# A nanobody against a Bacteroidota NADPH-dependent FMN reductase

The binder covers two neighbouring patches on this NADPH-dependent FMN reductase from Bacteroidota. One is a basic loop running into a helix; the other is a short, aromatic-rich helix with loops alongside.

Target: MSMRLLTIGASSSRKSINRAFAIWAGQQFDADLDDVDLNDFEMPIYSEDRQAESGIPSLAHDFKSKIKACDGIIVSFAEHNGSYTAAFKNIIDWVSVIDKELWEQKPMLLLSTSPGRRGGKTLLELAVNDFPLRAGRVCAHFALPSFYANFENGIKDQTIRLEFDIAAGALREAIAASASTSY

Starting nanobody: QVQLVESGGGSAQPGGSLRLSCAVSGSTLSIVEMGWFRQAPGKQRELVARIERYLGETNYADSVKGRFTISRDNGWNTVYLQSNSLKPEDSAVYYCNVEMFDEEVEQFYDYWGQGTQVTVSS

Backbone model:
């Protein structure tokens, strides 16, 4: 039975390098990939009034079901103003009201990349501290700077690739450990 | 110096086909997207089709969906537009567009071809 990975590029851009990076990262596993396009999850901006009046959108439940169905999660973050993109944050806000354990104790690999030299590192560090509070089992994290220079069908530089491979290995081990303690 | 050379334009009858090509040369910058735009007399230049490199996603104007297909070579040095089921309203000058990223200054640049005329008889 093949492992199922949920891959999320946390940007709604049609040219999202974070979606491309997340998909590629998932392809390094022997796994079936469920690739998320945030444009498929456009919902009204979360508010308590909207929730009370109209309930939780079905798209939020669909997203939660993808989390429930997977064996592990890979997220690659785009950084807007030092934080999550509005599109990603809105999805999280809606899904969080379904269940406080948003990520359902799933093993997670957190990534980031950008065209510039910072690679989304500031947001990645914040996300590493934030995701466990919502039941995400963060196994490792990795930032890829200068995406267009460092990425062509994979990470080009051998030293950078080794760092990624170590991070991916931590996720692989965590998923394997979960399977061996199965119910 | 970046050069974009379009070819394959010309005349066609309604229902006919043309295949446009655009060869890109003279750049060491990273190509991130390629596309085709068109401009009819008295109208603004409009998107026809584009293809993004890293996701492979395509985008088409509604007026050409199902009739036109964008593609490229493996090396991202040539972009093509296969234009089928041509209509008189497809008559325009077609322009190749390439978006590139300059790592040194961390900026995107758009480059444009000179244009090639497509004329579909009425």
């Amino acid at each position: 039975m093949s492992m199922r990975l949920l891959t999320i590029g946390a940007s709604s851009s049609r040219k999202s390098i974070n979606r491309a990076f997340a998909i590629w990262a998932g392809q390094q596993f022997d796994a079936d990939l469920d690739d998320v396009d945030l444009n498929d999850f456009e919902m009204p901006i979360y508010s308590e009034d909207r929730q009370a009046e109209s309930g939780i959108p079905s798209l939020a439940h669909d997203f939660k079901s993808k989390i429930k169905a997977c064996d592990g999660i890979i997220v690659s973050f785009a950084e807007h103003n030092g934080s999550y993109t509005a599109a990603f944050k809105n999805i999280i806000d809606w899904v969080s009201v379904i269940d406080k354990e948003l990520w359902e104790q799933k093993p997670m690999l957190l990534l980031s990349t950008s065209p510039g030299r910072r690679g989304g590192k500031t947001l990645l560090e914040l996300a590493v501290n934030d995701f466990p509070l919502r039941a995400g089992r963060v196994c490792a994290h990795f930032a890829l700077p200068s995406f267009y220079a460092n990425f062509e069908n994979g990470i080009k530089d051998q030293t950078i690739r080794l760092e990624f491979d170590i991070a991916a290995g931590a996720l692989r081990e965590a998923i394997a450990a979960s399977a061996s303690t199965s119910y | 110096q970046v050069q974009l050379v379009e070819s394959g334009g010309g005349s066609a009858q309604p229902g006919g086909s043309l295949r446009l090509s655009c060869a890109v040369s003279g750049s060491t910058l990273s190509i991130v997207e390629m596309g085709w735009f068109r401009q009819a007399p008295g109208k603004q230049r409009e998107l026809v089709a584009r293809i993004e490199r890293y996701l492979g996603e395509t985008n088409y104007a509604d007026s050409v969906k199902g009739r036109f297909t964008i593609s490229r070579d493996n090396g991202w040095n040539t972009v093509y537009l296969q234009s089928n089921s041509l209509k008189p309203e497809d008559s325009a000058v077609y322009y190749c567009n390439v978006e590139m990223f300059d790592e040194e200054v961390e900026q995107f640049y758009d480059y444009w071809g000179q244009g090639t005329q497509v004329t579909v008889s009425s």

All structures and effects on binding described here are computational predictions, not experimental measurements. Numbering runs sequentially along each chain, without an antibody scheme. Each variant is built on, and compared with, the working design, the best one so far.

## 1. E57Y and F101L

With E57Y in CDR2 and F101L in CDR3, the nanobody is expected to be a much weaker binder. E57 forms a salt bridge with target R19, despite lying near the acidic D37, while F101 rests against target P115 and Y148. The variant has no reliable pose, and either mutation could be responsible.

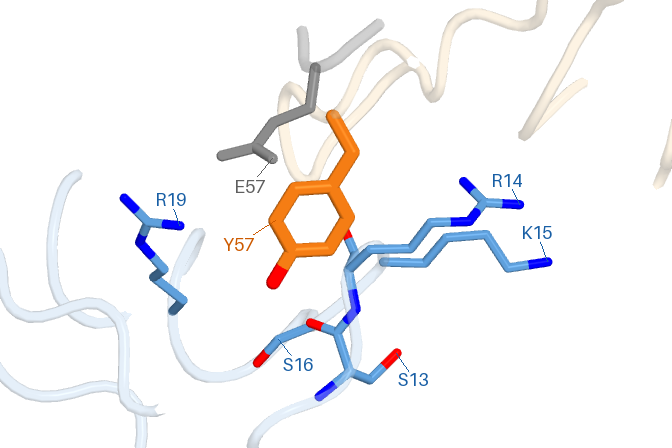
E57Y overlaid on the earlier pose near target R14, K15 and R19, with the old side chain gray, the new one orange and target residues blue. Here and below, any dashes link polar atoms that lie close in one sampled model; the text counts only contacts that most of the models share.

## 2. V32D

V32D in CDR1 gives a far weaker predicted binder. Valine sits against target Y148, whereas the aspartate variant cannot be placed confidently. A charge is probably costly beside this aromatic ring.

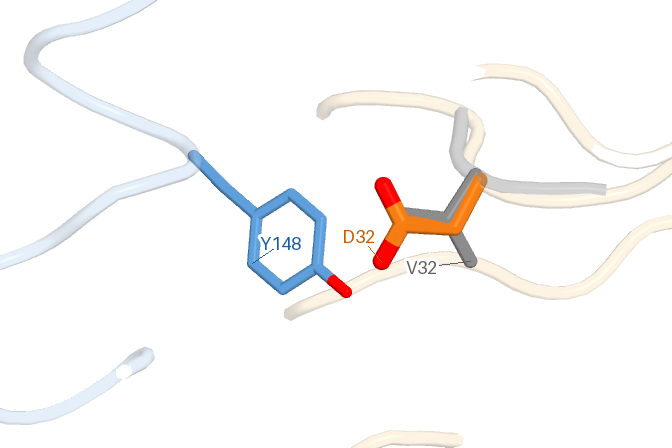
V32D overlaid on the earlier pose beside target Y148.

## 3. R50P

Predicted binding falls sharply with R50P in CDR2. R50 lies against target R14 despite their shared charge, and no dependable pose remains without it. Arginines can stack their flat guanidinium groups, so this contact may be useful; proline could also disturb the nanobody's strand.

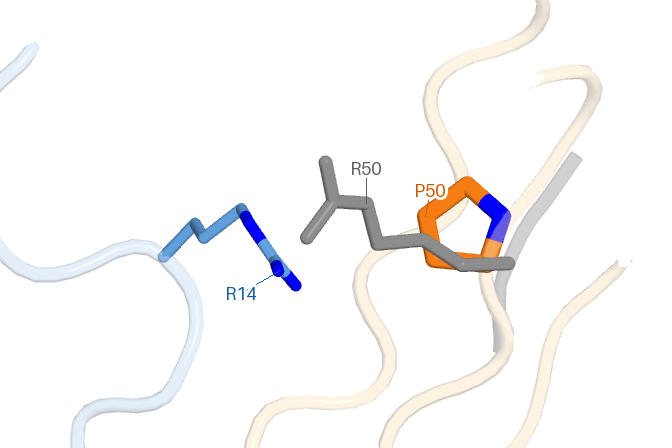
R50P overlaid on the earlier pose beside target R14.

## 4. R50I and L55N

Combining R50I and L55N in CDR2 is expected to make a much weaker binder. R50 normally meets target R14, and L55 covers target R19 and A20 on the helix. One mutation shortens a side chain and the other makes a nonpolar one polar, but the pose is uncertain and their effects cannot be separated.

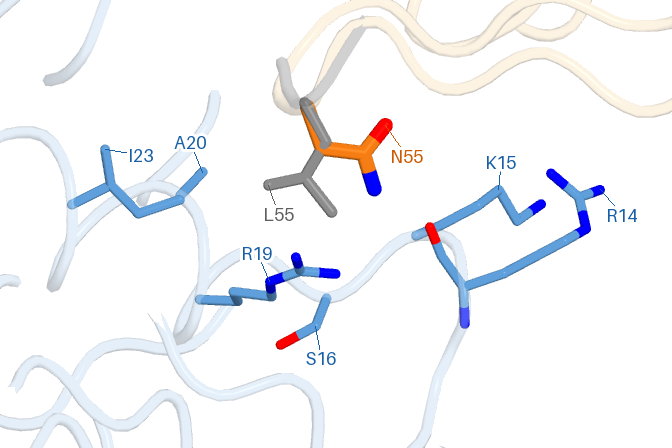
L55N overlaid on the earlier pose near target R19, A20 and I23.

## 5. S30N

The CDR1 mutation S30N yields a far weaker binder in the prediction. Serine only grazes target Y148, yet asparagine leaves no convincing pose. So light a contact does not explain so large a loss.

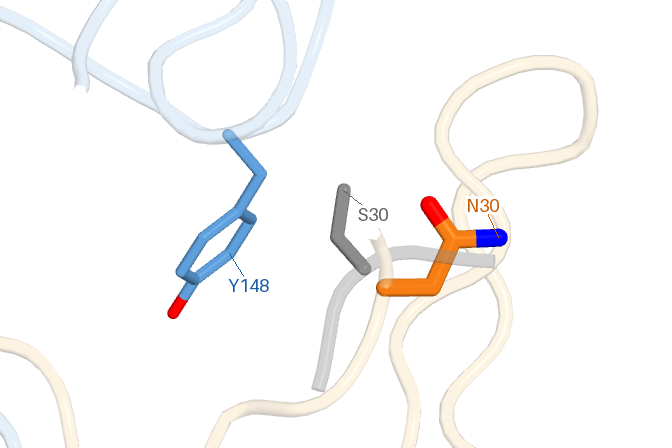
S30N overlaid on the earlier pose beside target Y148.

## 6. R50W

R50W is expected to bind far more weakly. Tryptophan could in principle stack on target R14 in arginine's place, but no credible complex emerges. The position may need arginine's flexible reach or its charge.

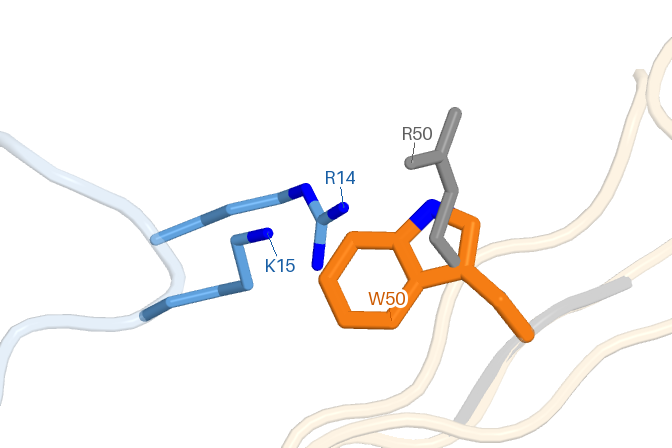
R50W overlaid on the earlier pose near target R14 and K15.

## 7. E52V and E103N

Together, E52V in CDR2 and E103N in CDR3 make a stronger predicted binder. Valine keeps glutamate's contact with target K15, plausibly suiting the lysine's hydrocarbon stem. Asparagine stays against target A149 but gives up the hydrogen bond to S146.

Elsewhere, binder S30 gains a hydrogen bond to the backbone of target Y148, and binder E106 settles against target R117. Neither mutation can be credited alone, and both enter the working design.

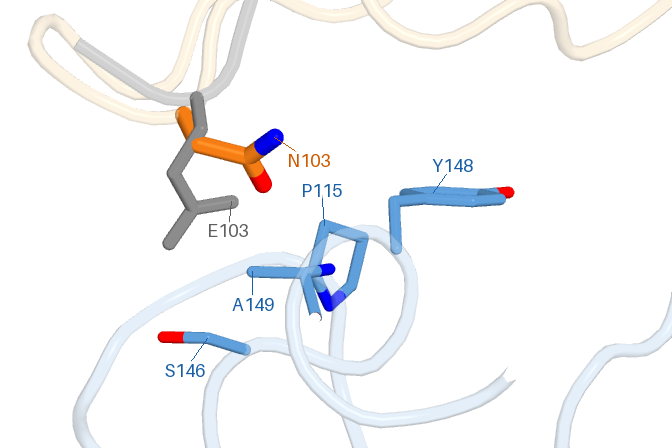
E103N near target P115, S146, Y148 and A149.

## 8. N103M

N103M is expected to be a much weaker binder than the new working design. Asparagine touches target A149, while methionine leaves the pose unresolved. Since glutamate also sits here in a modelled complex, polarity may matter more than length.

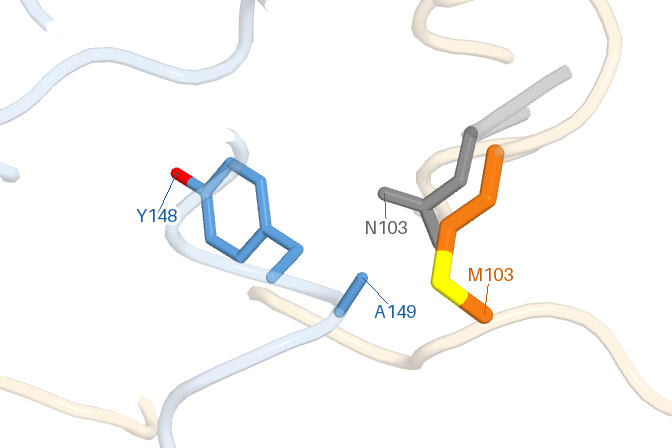
N103M beside target Y148 and A149.

## 9. Y54H

In CDR2, Y54H brings a large drop in predicted binding. Tyrosine nestles among target F147, Y148 and F151, but the histidine variant has no trustworthy placement. Its smaller, more polar ring probably suits this aromatic cluster poorly.

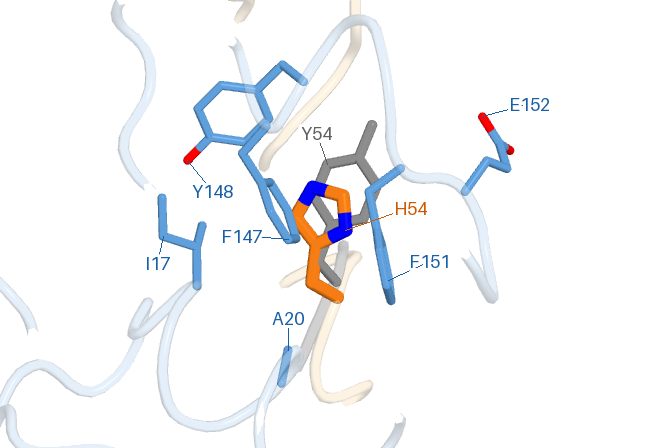
Y54H near target F147, Y148 and F151.

## 10. V52D

A far weaker binder is expected from V52D. Valine leans on target K15, and although aspartate might seem a natural partner for lysine, no reliable pose results. Both valine and the original glutamate offer more hydrocarbon surface, which may count for more here than charge.

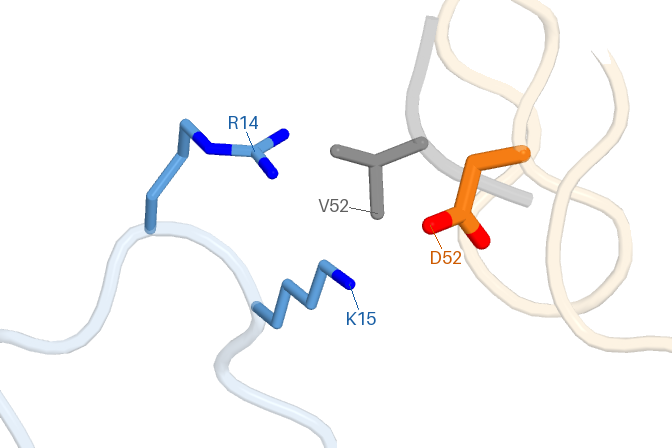
V52D beside target R14 and K15.

## 11. E104D

E104D in CDR3 leaves predicted binding essentially unchanged. Glutamate only brushes target R117, and the shorter aspartate makes no lasting contact. Binder L55 picks up contact with target K15 as binder E33 loses it. Position 104 appears peripheral, and the working design keeps glutamate.

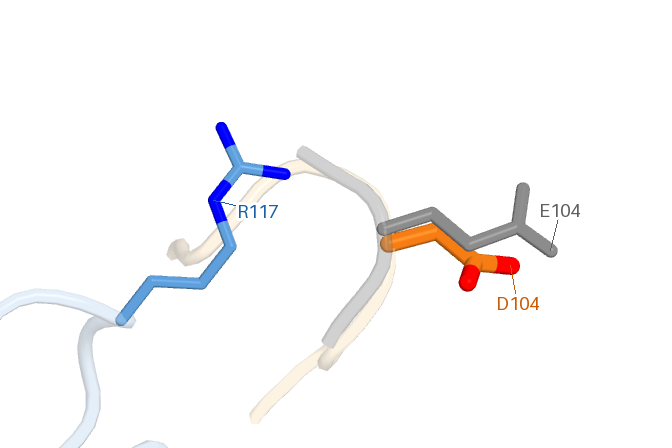
E104D near target R117.

## 12. S30V

With S30V, the nanobody is expected to be a stronger binder. Valine remains against target Y148 while giving up serine's hydrogen bond to that residue's backbone, and binder E33 loses its close contact with target K15. A compact nonpolar group seems to suit Y148 better than either serine or asparagine. V30 joins the working design.

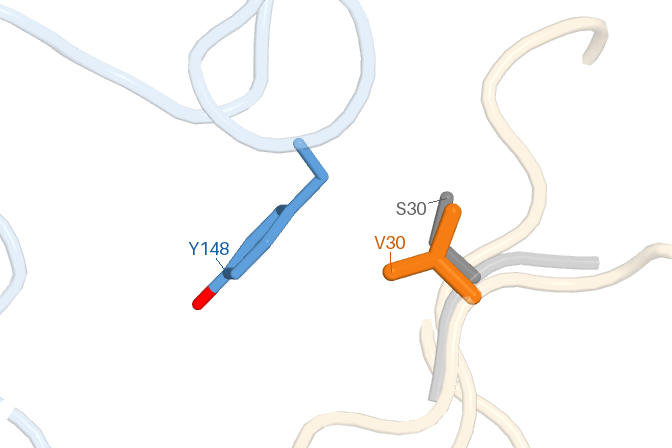
S30V beside target Y148.

## 13. F101Y

F101Y is expected to bind about as well as the working design. Tyrosine preserves phenylalanine's contacts with target P115 and Y148 and adds a hydrogen bond to the P115 backbone. Binder N103 gains contact with target Y148, while binder E106 loses contact with target G116. The new bond may merely repay the cost of taking the hydroxyl out of water, and F101 stays.

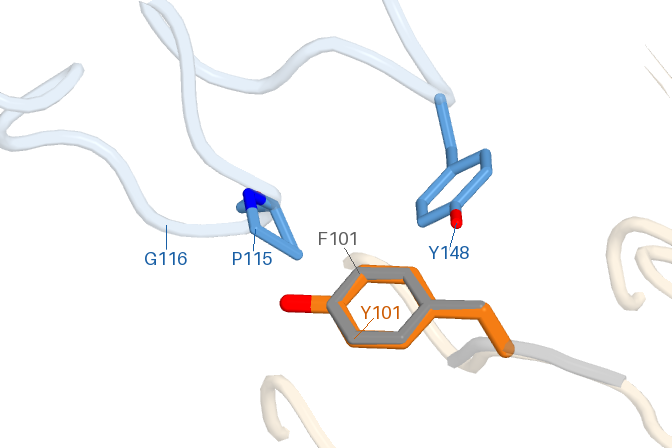
F101Y near target P115, G116 and Y148.

## 14. E57T

E57T produces a stronger predicted binder. The salt bridge to target R19 disappears, as does the like-charge approach to target D37, and threonine only skims target R14. Binder E33 regains the salt bridge to R14 seen at the start, and binder R50 again lies against R14.

Relieving repulsion and settling these neighbours may outweigh the lost bridge. It also suggests that losing that bridge does not by itself explain the E57Y and F101L result. T57 is carried forward.

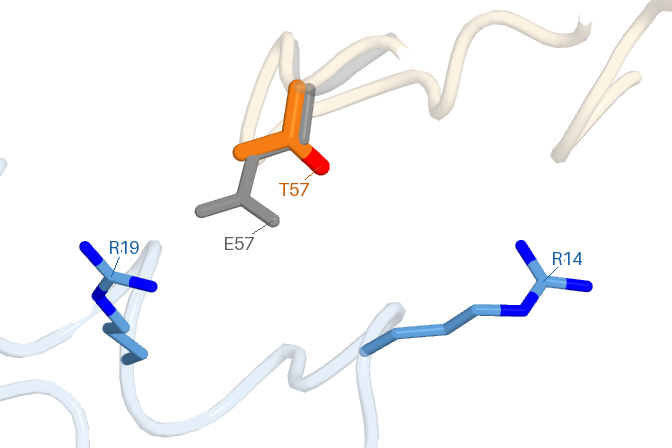
E57T near target R14 and R19.

## 15. Y54S

Y54S is expected to be a weaker binder. Tyrosine's contacts with target F147, Y148 and F151 give way to a hydrogen bond with the target K15 backbone and contact with I17. These apparently cannot make up for leaving the aromatic cluster, and Y54 is retained.

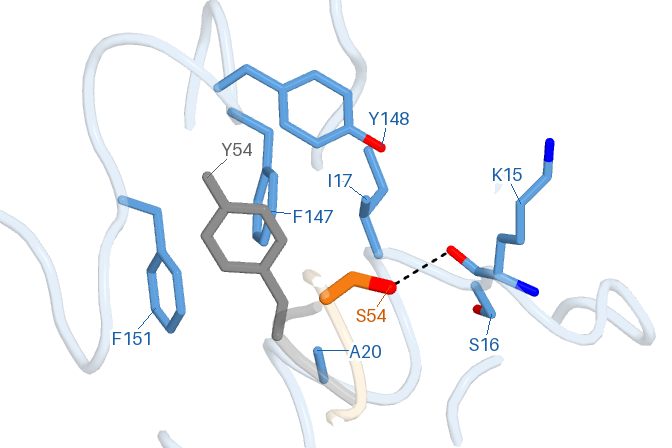
Y54S near target K15, I17, F147, Y148 and F151.

## 16. Y54I

Predicted binding also weakens with Y54I. Isoleucine reaches target F147 but loses Y148 and F151, although binder V52, L55 and E106 gain contacts with target R14, S16 and R117, respectively. All the replacements tried here are smaller than tyrosine, suggesting that its broad ring matters. The contacts do not explain why histidine fares worst.

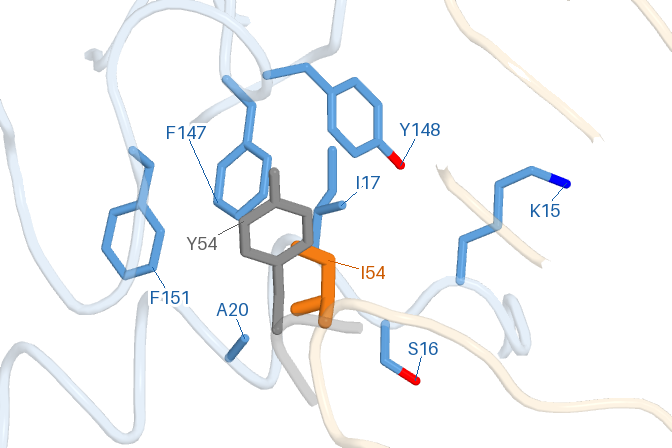
Y54I near target F147, Y148 and F151.

## 17. R50Y

The R50Y variant is expected to be a much weaker binder. Arginine's contact with target R14 is lost to an uncertain pose, as with proline and tryptophan. Removing the apparent charge clash has not helped in any variant, perhaps because nearby binder E33 already offsets it.

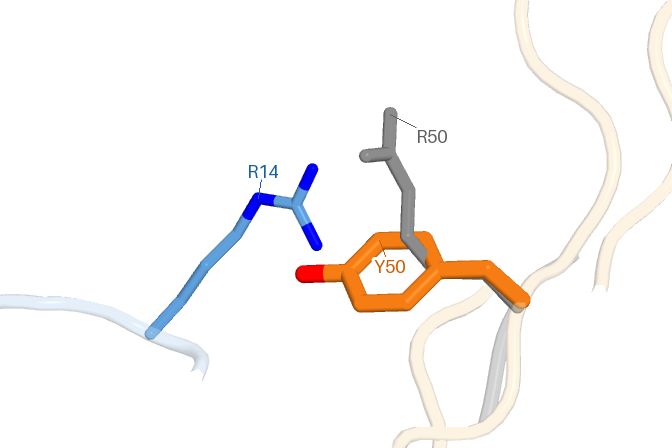
R50Y beside target R14.

## 18. V32Y

With V32Y, predicted binding is far weaker. Valine fits against target Y148, but the tyrosine variant cannot be positioned with confidence. Taken with V32D, this suggests a snug site that needs a small nonpolar side chain.

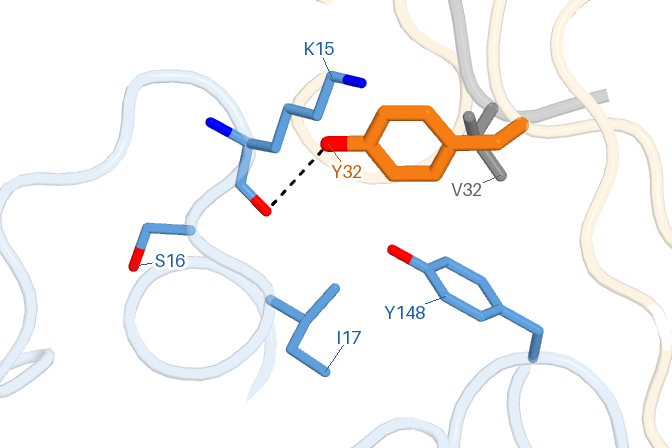
V32Y near target K15, S16, I17 and Y148.

## The final design

The best design is the one reached in variant 14, carrying S30V, E52V, E57T and E103N. It is expected to be a much stronger binder than the starting nanobody, and its interface is modelled with confidence.

Final nanobody: QVQLVESGGGSAQPGGSLRLSCAVSGSTLVIVEMGWFRQAPGKQRELVARIVRYLGTTNYADSVKGRFTISRDNGWNTVYLQSNSLKPEDSAVYYCNVEMFDNEVEQFYDYWGQGTQVTVSS

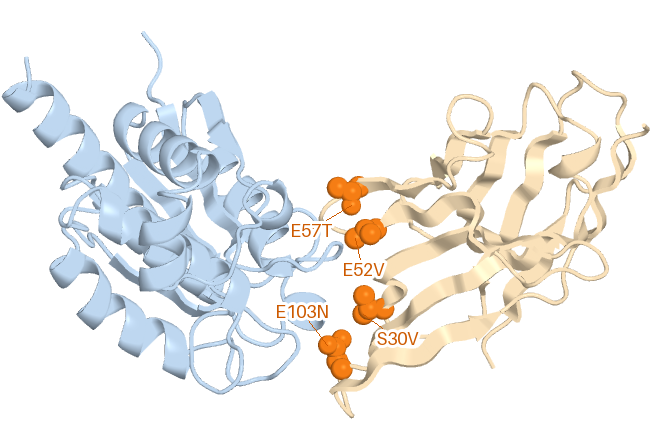
The whole final complex, with the target pale blue, the binder pale orange and side chains that differ from the start as orange spheres.

## What this target wants

The predictions favor a largely nonpolar surface around target Y148. Small valines at binder positions 30 and 32 lie against it, F101 and F108 cover both it and target P115, and Y54 spans target F147, Y148 and F151. Tyrosine serves about equally well at 101. N103, which meets target Y148 and A149, seems best kept polar.

At the basic loop, the favored design pairs binder E33 with target R14 and binder E99 with target K15, while R50 lies against R14 and V52 against K15. Binder L55 covers target R19 and A20, R53 forms a salt bridge with target E152, and E106 hydrogen-bonds to the backbone of target R117. Of these, only positions 50 and 52 are mutated alone, so the other roles rest on modelled contacts. Neutral threonine is preferred to glutamate at 57.

The predictions argue against replacing R50, shrinking Y54, or placing aspartate at 32 or 52, tyrosine at 32, asparagine at 30 or methionine at 103. Close fit appears to matter more than adding polar bonds, since each gain in predicted binding comes with a hydrogen bond or salt bridge given up at a mutated position.